# Fitting a nanobody to a site that is half charge, half grease

How does one small binding surface satisfy two kinds of chemistry at once? The site here, on a phage virion morphogenesis protein from an unclassified Psychrobacter, has a helix face lined with acids and a lysine, and beside it a patch of leucine, valine and glycine. Charged groups want partners or water, while the greasy patch wants to be covered by nonpolar side chains. A loop that suits one half can easily offend the other.

Every structure and every outcome below is computed, not measured: a change in binding means a change in how a structure prediction model scores that variant's interface. Whether any of these nanobodies really binds is unknown.

Target sequence (possibly one domain of the protein): MSTAITWQGLADCRALFARLREQTDDLTPILDTIGHELTESTKERIADEKKTPEGTAWKPLTEKYARYKSRKSSGGLLVYTGMLLQSITYNVPTQRKVVVGATEEYAKYVQAERPFLGISNDDSNAIIKHIKRALRDAN

Starting nanobody: QVQLVESGGGLVQPGGRLRLSCAASGFKNRILMVQWYRQSPGTERELVAAILIGNGATDYGDSVKGRFTISRDNAKTTVYLEMNSLKPEDTATYYCSAMDTAGKYWGRGTQVTVSS

Predicted complex (target, then binder):
Amino acid sequence: MSTAITWQGLADCRALFARLREQTDDLTPILDTIGHELTESTKERIADEKKTPEGTAWKPLTEKYARYKSRKSSGGLLVYTGMLLQSITYNVPTQRKVVVGATEEYAKYVQAERPFLGISNDDSNAIIKHIKRALRDAN
Amino acid sequence: QVQLVESGGGLVQPGGRLRLSCAASGFKNRILMVQWYRQSPGTERELVAAILIGNGATDYGDSVKGRFTISRDNAKTTVYLEMNSLKPEDTATYYCSAMDTAGKYWGRGTQVTVSS
């Protein structure tokens, strides 16, 4: 995974996550749900929103990325957008950590100019909702 | 159940015109991008055209640029490929593909044959 972010009990939901840890030793199911959620929101950000996770509009592509694309591309910008979307994935390397990222090498150029990896306010709210549901189910 | 159904293929003479449709149904997640591919026997699948469903941005393969047009209906459930000035080398099975937030899905294809 060439460009990634890590989720590890965000401050916004630290107390809730700590409570969940008190009730179960295996956090893999909730982390898998969080990874899936962040992957979906990241894909929507790339395809639809054209804004950073913080809500700032994307900047134009840098000349370096534009030159790379023009030298490598026979199918245009939307071929690379499709490849980037397919490369967005997550994994749960430990029972306390989720990593979300892109596997395409050019993703680092896109992230530098058009940030798509990150945790938005909507992402944080969705994560909190999932943790609260898990706490109710663990009772 | 997710389903993509292509239609509108057929036999046409060189210089002719066809309109392909890709009807999407059963998607529970938001469709992000639709692509048309084509493949002739013994060749690799080739990207023909793509559209981002949310904003309508389009792109085309070099061999069809200027001759083919991809579009969507207002309901965003059907995507079209308008094919003009058809050539024998456009003969292929045409597949639509849709990508939603969960994955990528393929239709079964529709045959286009350009011959005298």
């Amino acid at each position: 995974m060439s460009t990634a972010i890590t989720w590890q009990g965000l401050a916004d939901c630290r107390a809730l996550f700590a409570r969940l840890r008190e009730q179960t030793d295996d956090l893999t199911p909730i982390l898998d749900t969080i990874g899936h959620e962040l992957t979906e929101s990241t894909k929507e950000r790339i395809a639809d929103e054209k804004k950073t996770p913080e809500g700032t509009a994307w900047k134009p592509l840098t000349e370096k990325y534009a030159r790379y694309k023009s030298r490598k591309s026979s199918g245009g910008l939307l071929v690379y957008t499709g490849m980037l979307l397919q490369s967005i994935t997550y994994n749960v390397p430990t029972q306390r950590k989720v990593v979300v990222g892109a596997t395409e090498e050019y993703a680092k150029y896109v992230q530098a100019e058009r940030p798509f990896l990150g945790i938005s306010n909507d992402d944080s709210n969705a994560i909190i909702k999932h943790i609260k549901r898990a706490l109710r189910d663990a009772n | 159940q997710v389903q993509l159904v292509e239609s509108g293929g057929g036999l046409v003479q060189p210089g002719g015109r066809l309109r392909l449709s890709c009807a999407a149904s059963g998607f529970k997640n938001r469709i992000l991008m639709v692509q048309w591919y084509r493949q002739s026997p013994g060749t690799e699948r080739e990207l023909v055209a793509a559209i981002l469903i949310g904003n309508g941005a389009t792109d085309y393969g070099d061999s069809v640029k200027g001759r083919f047009t991809i579009s969507r209906d207002n309901a965003k459930t059907t995507v079209y490929l308008e094919m003009n000035s058809l050539k024998p080398e456009d003969t292929a099975t045409y597949y639509c593909s849709a990508m939603d937030t969960a994955g990528k899905y393929w239709g079964r294809g529709t045959q286009v044959t350009v011959s005298s």

Residues are counted sequentially along each chain, so the nanobody numbers don't follow an antibody scheme.

In the starting model, the binder's R30 forms a salt bridge with the target's D48, and L32 lies against K43 and A47. M33, A50 and L52 cover the target's L78. D59 contacts G76 and L78, and its side chain hydrogen-bonds to the backbone of L77 and L78. In CDR3, M99 meets G82, L85 and Q86, while T101 sits against E40 and E44.

## 1. G54R/T101I

This candidate puts arginine at G54 in CDR2 and isoleucine at T101 in CDR3, and is predicted to impair binding. The starting design remains the running best. G54 only grazes the target's D48, while T101 rests on E40 and E44. The model finds no reliable placement for the variant, so its new contacts can't be read. Isoleucine is bulkier than threonine and may crowd that spot, but the pair doesn't show which replacement does the harm.

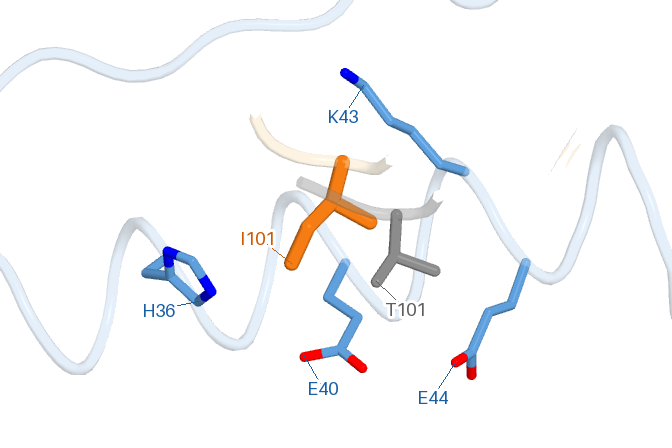
Close-up of the binder's T101I near the target's H36, E40, K43 and E44, with the old side chain in gray, the new one in orange and the target's residues in blue. The close-ups each come from a single predicted structure, whose polar contacts are dashed; the text goes by what most predictions agree on, which may be fewer bonds.

## 2. M33L/L52K

M33->L in CDR1 and L52->K in CDR2 together are predicted to impair binding, so the starting design is kept. Both original side chains cover the target's L78, and M33 also reaches T81 and G82. The variant has no trustworthy pose. The likelier problem is lysine, whose charge is a poor match for a leucine, though the two replacements are not separated.

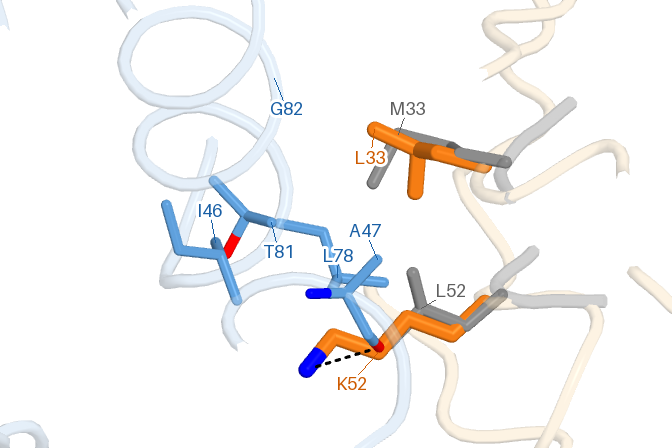
Close-up of L52K and M33L on the binder, with the target's I46, A47, L78, T81 and G82.

## 3. L52Y/G54Y/A102N

Here CDR2 gains two tyrosines, at L52 and G54, and CDR3 takes asparagine at A102. Binding is predicted to be strongly impaired, and the running best is unchanged. Of the three original residues only L52 makes a substantial contact, with the target's L78; G54 lies at the edge of D48 and A102 at the edge of K43. The new arrangement is not predicted with confidence. Two large rings where a leucine and a glycine sat may simply not fit, but the blame can't be divided.

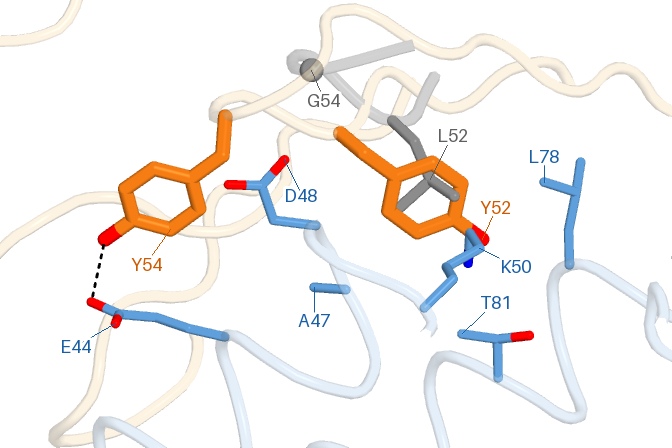
Close-up of L52Y and G54Y on the binder, with the target's E44, A47, D48, K50, L78 and T81.

## 4. L32I/I51Y/D59N

With L32->I in CDR1 and I51->Y/D59->N in CDR2, the candidate is predicted to bind far worse, and it is not carried forward. L32 lies on the target's K43 and A47, I51 only brushes L78, and D59 holds the backbone of L77 and L78. No dependable pose is available for the variant. Asparagine can still hydrogen-bond but lacks aspartate's negative charge, which may matter; the other two replacements could contribute as much.

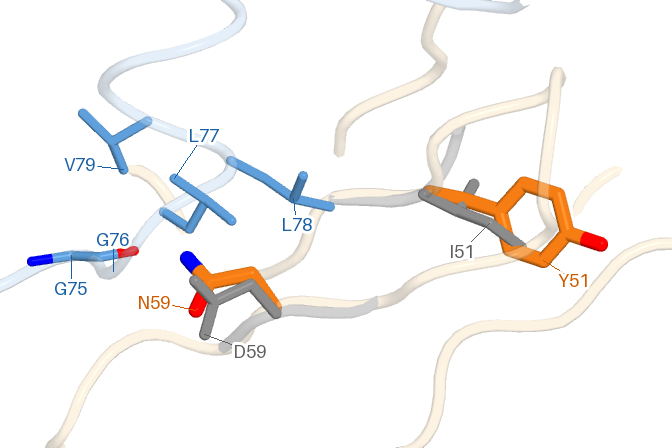
Close-up of D59N and I51Y, laid onto the earlier design's pose, with the target's G75, G76, L77, L78 and V79.

## 5. M99I/T101Y/K104R

Three CDR3 replacements, M99->I, T101->Y and K104->R, are together predicted to impair binding. The starting design stays in place. M99 covers the target's G82, L85 and Q86, T101 sits on E40 and E44, and K104 makes slight contact with Q86. The model doesn't settle on a clear pose. Tyrosine is much larger than threonine and is a plausible source of strain, but this candidate doesn't isolate it.

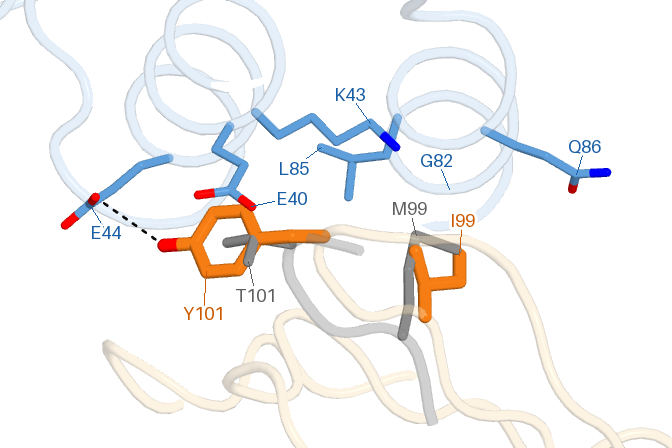
Close-up of T101Y and M99I on the binder, with the target's E40, K43, E44, G82, L85 and Q86.

## 6. L32Y

A single replacement in CDR1, L32->Y, is predicted to impair binding, and the running best stands. The leucine rests against the target's K43 and A47. What tyrosine does instead is unclear, because its pose is uncertain. Since nothing else changes, the loss belongs to this position. One possible reason is that tyrosine brings a polar hydroxyl to a place the leucine filled with purely nonpolar bulk.

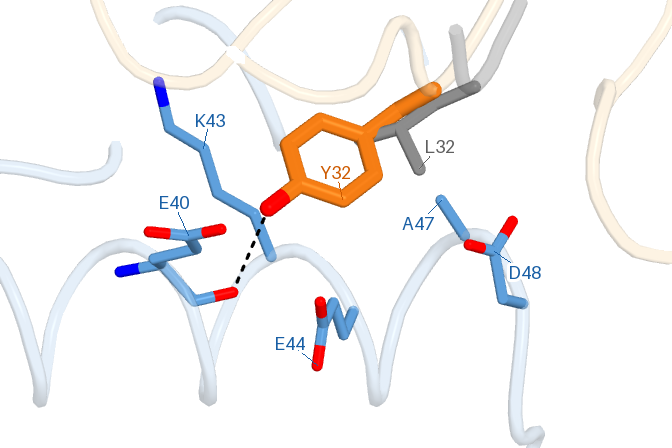
Close-up of L32Y on the binder, with the target's E40, K43, E44, A47 and D48.

## 7. D59P

Changing D59 in CDR2 to proline, alone, is predicted to impair binding, so the starting design is retained. D59 lies against the target's G76 and L78, and its carboxylate hydrogen-bonds to the backbone of L77 and L78. Proline's side chain can't form hydrogen bonds. Losing them is a sensible explanation, although the variant's own contacts are not predicted reliably.

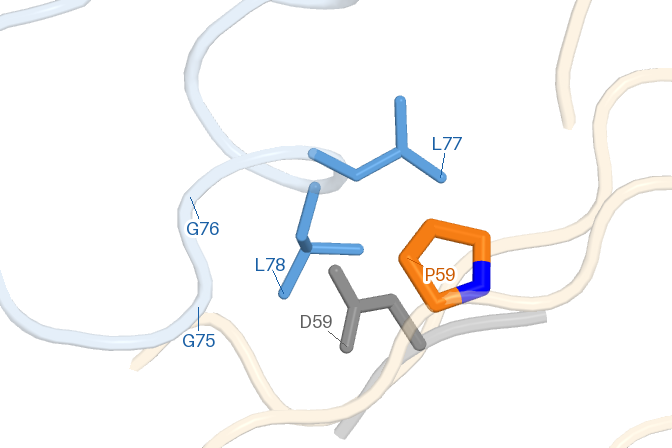
Close-up of D59P on the binder, with the target's G75, G76, L77 and L78.

## 8. T101F

For the lone CDR3 replacement T101->F, the model again expects weaker binding, and the running best does not change. T101 is a small residue set against the target's E40 and E44. Phenylalanine is far larger and has no polar group to offer two acids, so size, polarity or both could be at fault. The pose is too uncertain to say more.

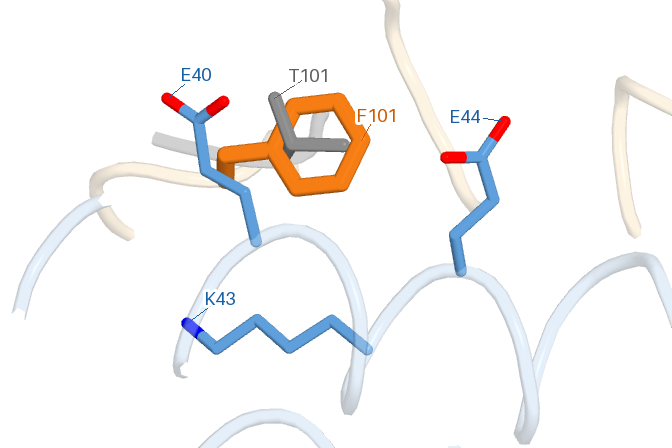
Close-up of T101F on the binder, with the target's E40, K43 and E44.

## 9. L32W/A50W

Tryptophan goes in twice, at L32 in CDR1 and A50 in CDR2, and the candidate is predicted to impair binding. The starting design is kept. L32 lies on the target's K43 and A47, while A50 is a small residue touching L78. No firm pose emerges. Tryptophan is nonpolar enough for either place, so excess bulk is the simpler suspicion, particularly in place of alanine.

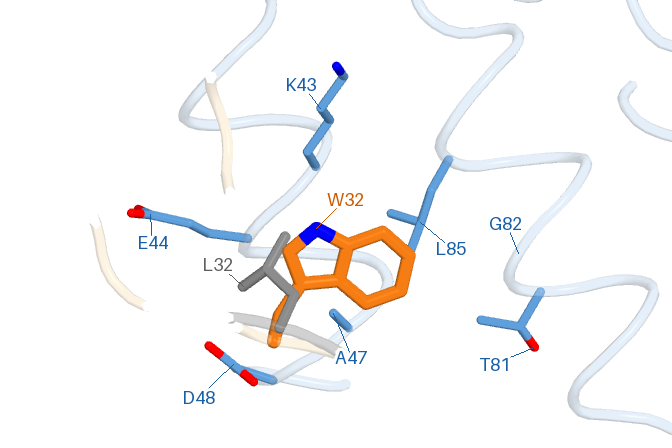
Close-up of L32W, laid onto the earlier design's pose, with the target's K43, E44, A47, D48, T81, G82 and L85.

## 10. L52H/D59H

Both replacements are in CDR2, L52->H and D59->H, and binding is predicted to be strongly impaired. The running best is unaffected. The pair removes a nonpolar contact with the target's L78 and the aspartate that bonds to the backbone of L77 and L78. Histidine is more polar than leucine and lacks aspartate's negative charge, so it looks ill suited to either role. Which loss weighs more is unknown, and the new pose is unreliable.

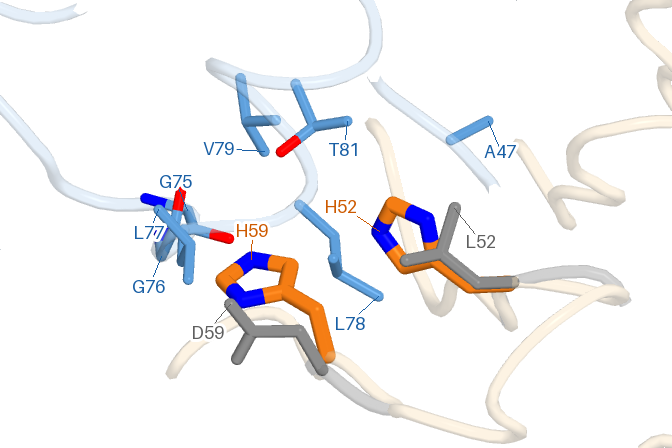
Close-up of L52H and D59H, laid onto the earlier design's pose, with the target's A47, G75, G76, L77, L78, V79 and T81.

## 11. K104S

Near the end of CDR3, K104->S alone is predicted to improve binding and becomes the running best. The contacts hardly explain it: lysine only skimmed the target's Q86, and serine does the same. Elsewhere, the binder's L52 now also touches E49. Serine is smaller and uncharged, but nothing in the model shows why that should help.

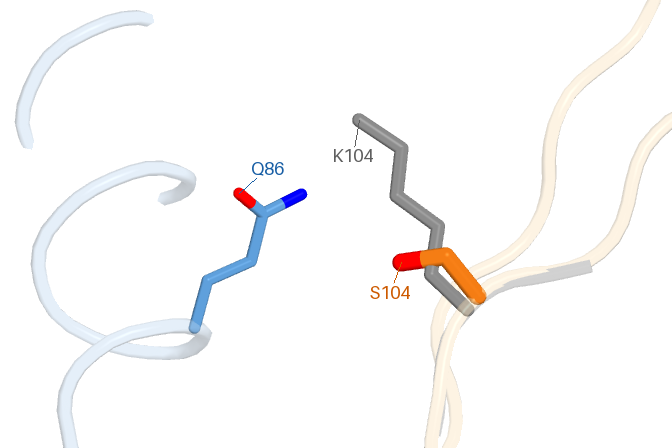
Close-up of K104S on the binder, with the target's Q86.

## 12. R30H/N55A

Built on the K104S design, R30->H in CDR1 with N55->A in CDR2 is predicted to impair binding, so K104S alone is carried on. This time the pose is clear. R30 had a salt bridge with the target's D48 and contact with E44; histidine keeps only a hydrogen bond to D48. N55 had hydrogen bonds to E49 and to the backbone of D48, and alanine leaves just light contact with A47, D48 and K50. Lost polar bonds fit the result, but the two sites changed together.

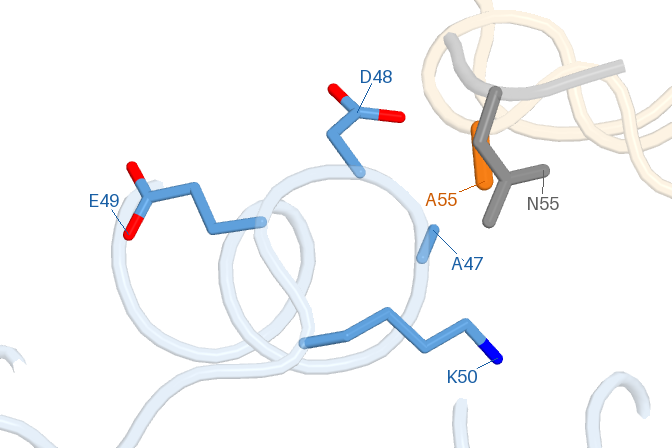
Close-up of N55A on the binder, with the target's A47, D48, E49 and K50.

## 13. N29P/L32F/T101V

Two CDR1 replacements, N29->P and L32->F, join T101->V in CDR3, and the candidate is predicted to impair binding. K104S remains the running best. N29 had no steady contact, L32 covered the target's K43, E44 and A47, and T101 touched E40 and E44 while its backbone bonded to K43. The variant's pose is unclear. Proline stiffens a backbone and may disturb the loop, but any of the three could be responsible.

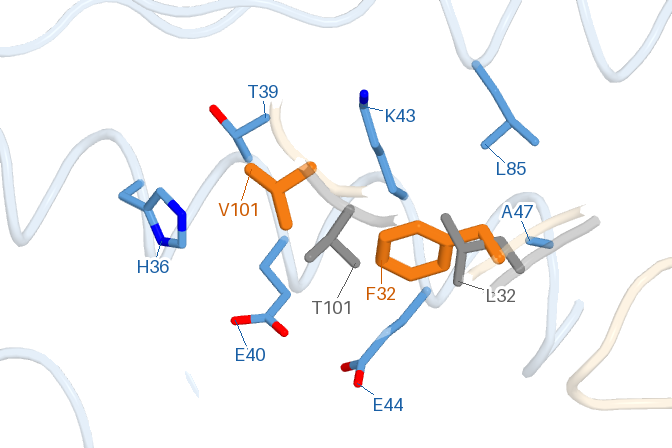
Close-up of L32F and T101V on the binder, with the target's H36, T39, E40, K43, E44, A47 and L85.

## 14. G54Y/N55K/T101Y

G54->Y/N55->K in CDR2 and T101->Y in CDR3 give a candidate predicted to bind far worse, and K104S is kept. N55 had been bonding to the target's E49 and the backbone of D48, and T101 was nestled by E40 and E44. Lysine's charge should suit those acids, so charge alone doesn't account for the drop. Two added tyrosines may crowd the interface, but the pose gives no firm evidence.

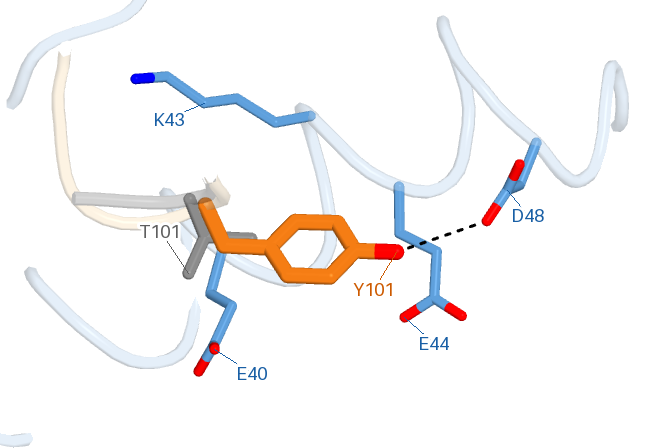
Close-up of T101Y on the binder, with the target's E40, K43, E44 and D48.

## 15. L32F/M99I

L32->F in CDR1 and M99->I in CDR3 are together predicted to improve binding by a large margin, and the pair joins K104S in the running best. F32 keeps the leucine's contacts with the target's K43, E44 and A47. I99 still covers G82 and Q86 but no longer L85, which M33 now reaches. N29 gains a hydrogen bond to H36 and R30 a salt bridge with E44, while L52 lets go of E49 and T101 of E44. Phenylalanine adds nonpolar surface without tyrosine's hydroxyl, which may help; the credit still belongs to the pair.

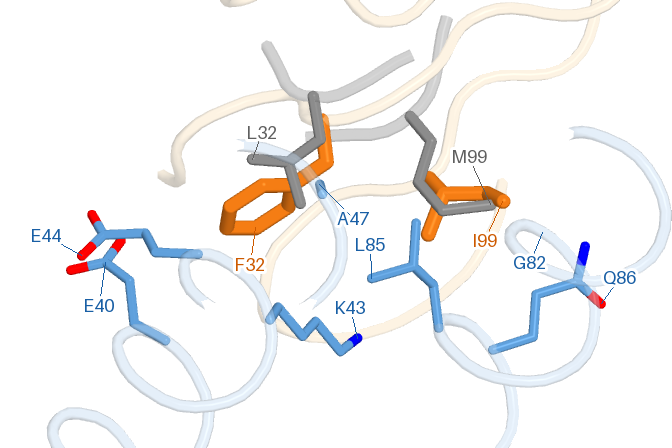
Close-up of L32F and M99I on the binder, with the target's E40, K43, E44, A47, G82, L85 and Q86.

## 16. A57V/T101V/G103I

Adding A57->V in CDR2 and T101->V/G103->I in CDR3 is predicted to impair binding severely, so the running best stays put. A57 and G103 had only marginal contact, with the target's L78 and K43. T101 was busier, touching H36, T39 and E40 and hydrogen-bonding to E40 and, through its backbone, to K43. Valine can't replace threonine's hydroxyl, but with three changes and no reliable pose, the cause stays open.

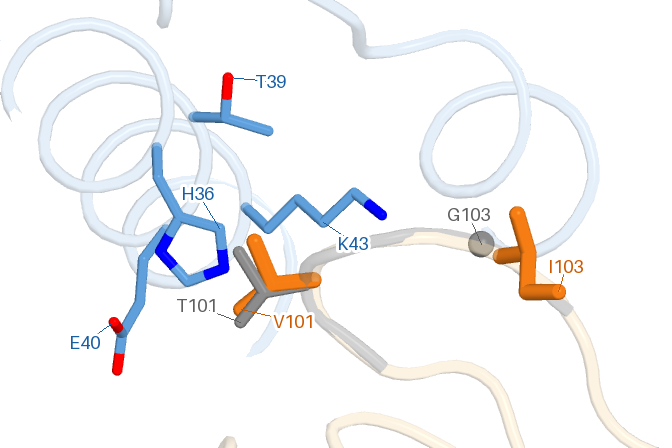
Close-up of T101V and G103I on the binder, with the target's H36, T39, E40 and K43.

## 17. D100G/T101V/G103I

This candidate changes three neighbors in CDR3, D100->G, T101->V and G103->I; it is predicted to improve binding and becomes the running best. G100 and V101 both keep their backbone hydrogen bonds to the target's K43. V101 still covers H36, T39 and E40 but gives up the hydrogen bond to E40, and I103 has no steady contact. N29 now lies against H36 instead of hydrogen-bonding to it, and M33 releases L85. Removing D100's negative charge near the target's acids may help, though the three replacements are not separated.

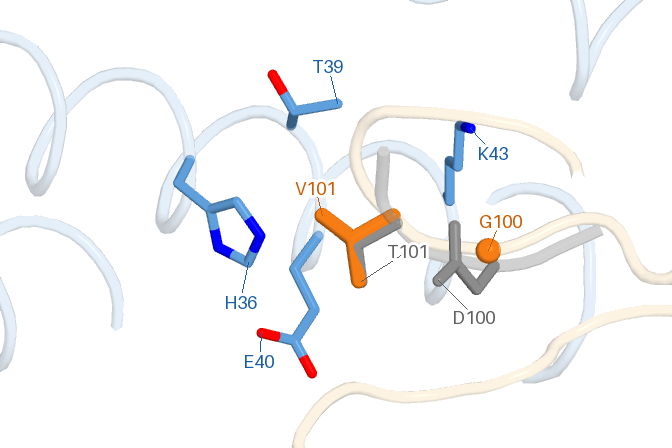
Close-up of T101V and D100G on the binder, with the target's H36, T39, E40 and K43.

## The final design

The last candidate is the overall best, predicted to bind far better than the start. It carries L32F, M99I, D100G, T101V, G103I and K104S.

Final nanobody: QVQLVESGGGLVQPGGRLRLSCAASGFKNRIFMVQWYRQSPGTERELVAAILIGNGATDYGDSVKGRFTISRDNAKTTVYLEMNSLKPEDTATYYCSAIGVAISYWGRGTQVTVSS

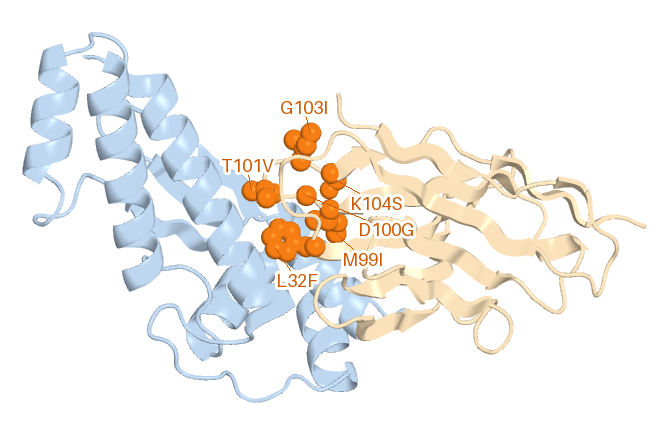
The whole final complex, with the target in pale blue, the binder in pale orange and the side chains that differ from the start as orange spheres.

## What this target wants from a binder

The predictions favor a nonpolar center. Around the target's L78, M33, A50 and L52 start as nonpolar residues and remain so. Lysine, tyrosine and histidine at L52 all appear in losing candidates, though never alone. In the final model L52 has moved to A47. At position 99, isoleucine serves well against G82, L85 and Q86 in the final design, despite one losing combination.

Position 32, facing K43 and E44, seems to want nonpolar bulk. Tyrosine loses on its own; phenylalanine loses in one combination and is part of the large gain in another.

D59 is best left as aspartate, bonded to the backbone of G76, L77 and L78. Proline loses alone, and asparagine and histidine lose in company. R30 suits the acidic D48, and the one candidate that replaces it, along with N55, does worse.

Position 101 favors a small side chain beside H36, T39 and E40, with its backbone free to bond to K43. Phenylalanine loses alone, and isoleucine and tyrosine lose in combinations. Valine has a mixed record: it is in two losing candidates and in the final design. Serine at 104 is a predicted gain by itself, for reasons the contacts don't reveal.

What to avoid, then, is polar or charged groups over L78, large side chains at 101, and anything at 59 that gives up the aspartate.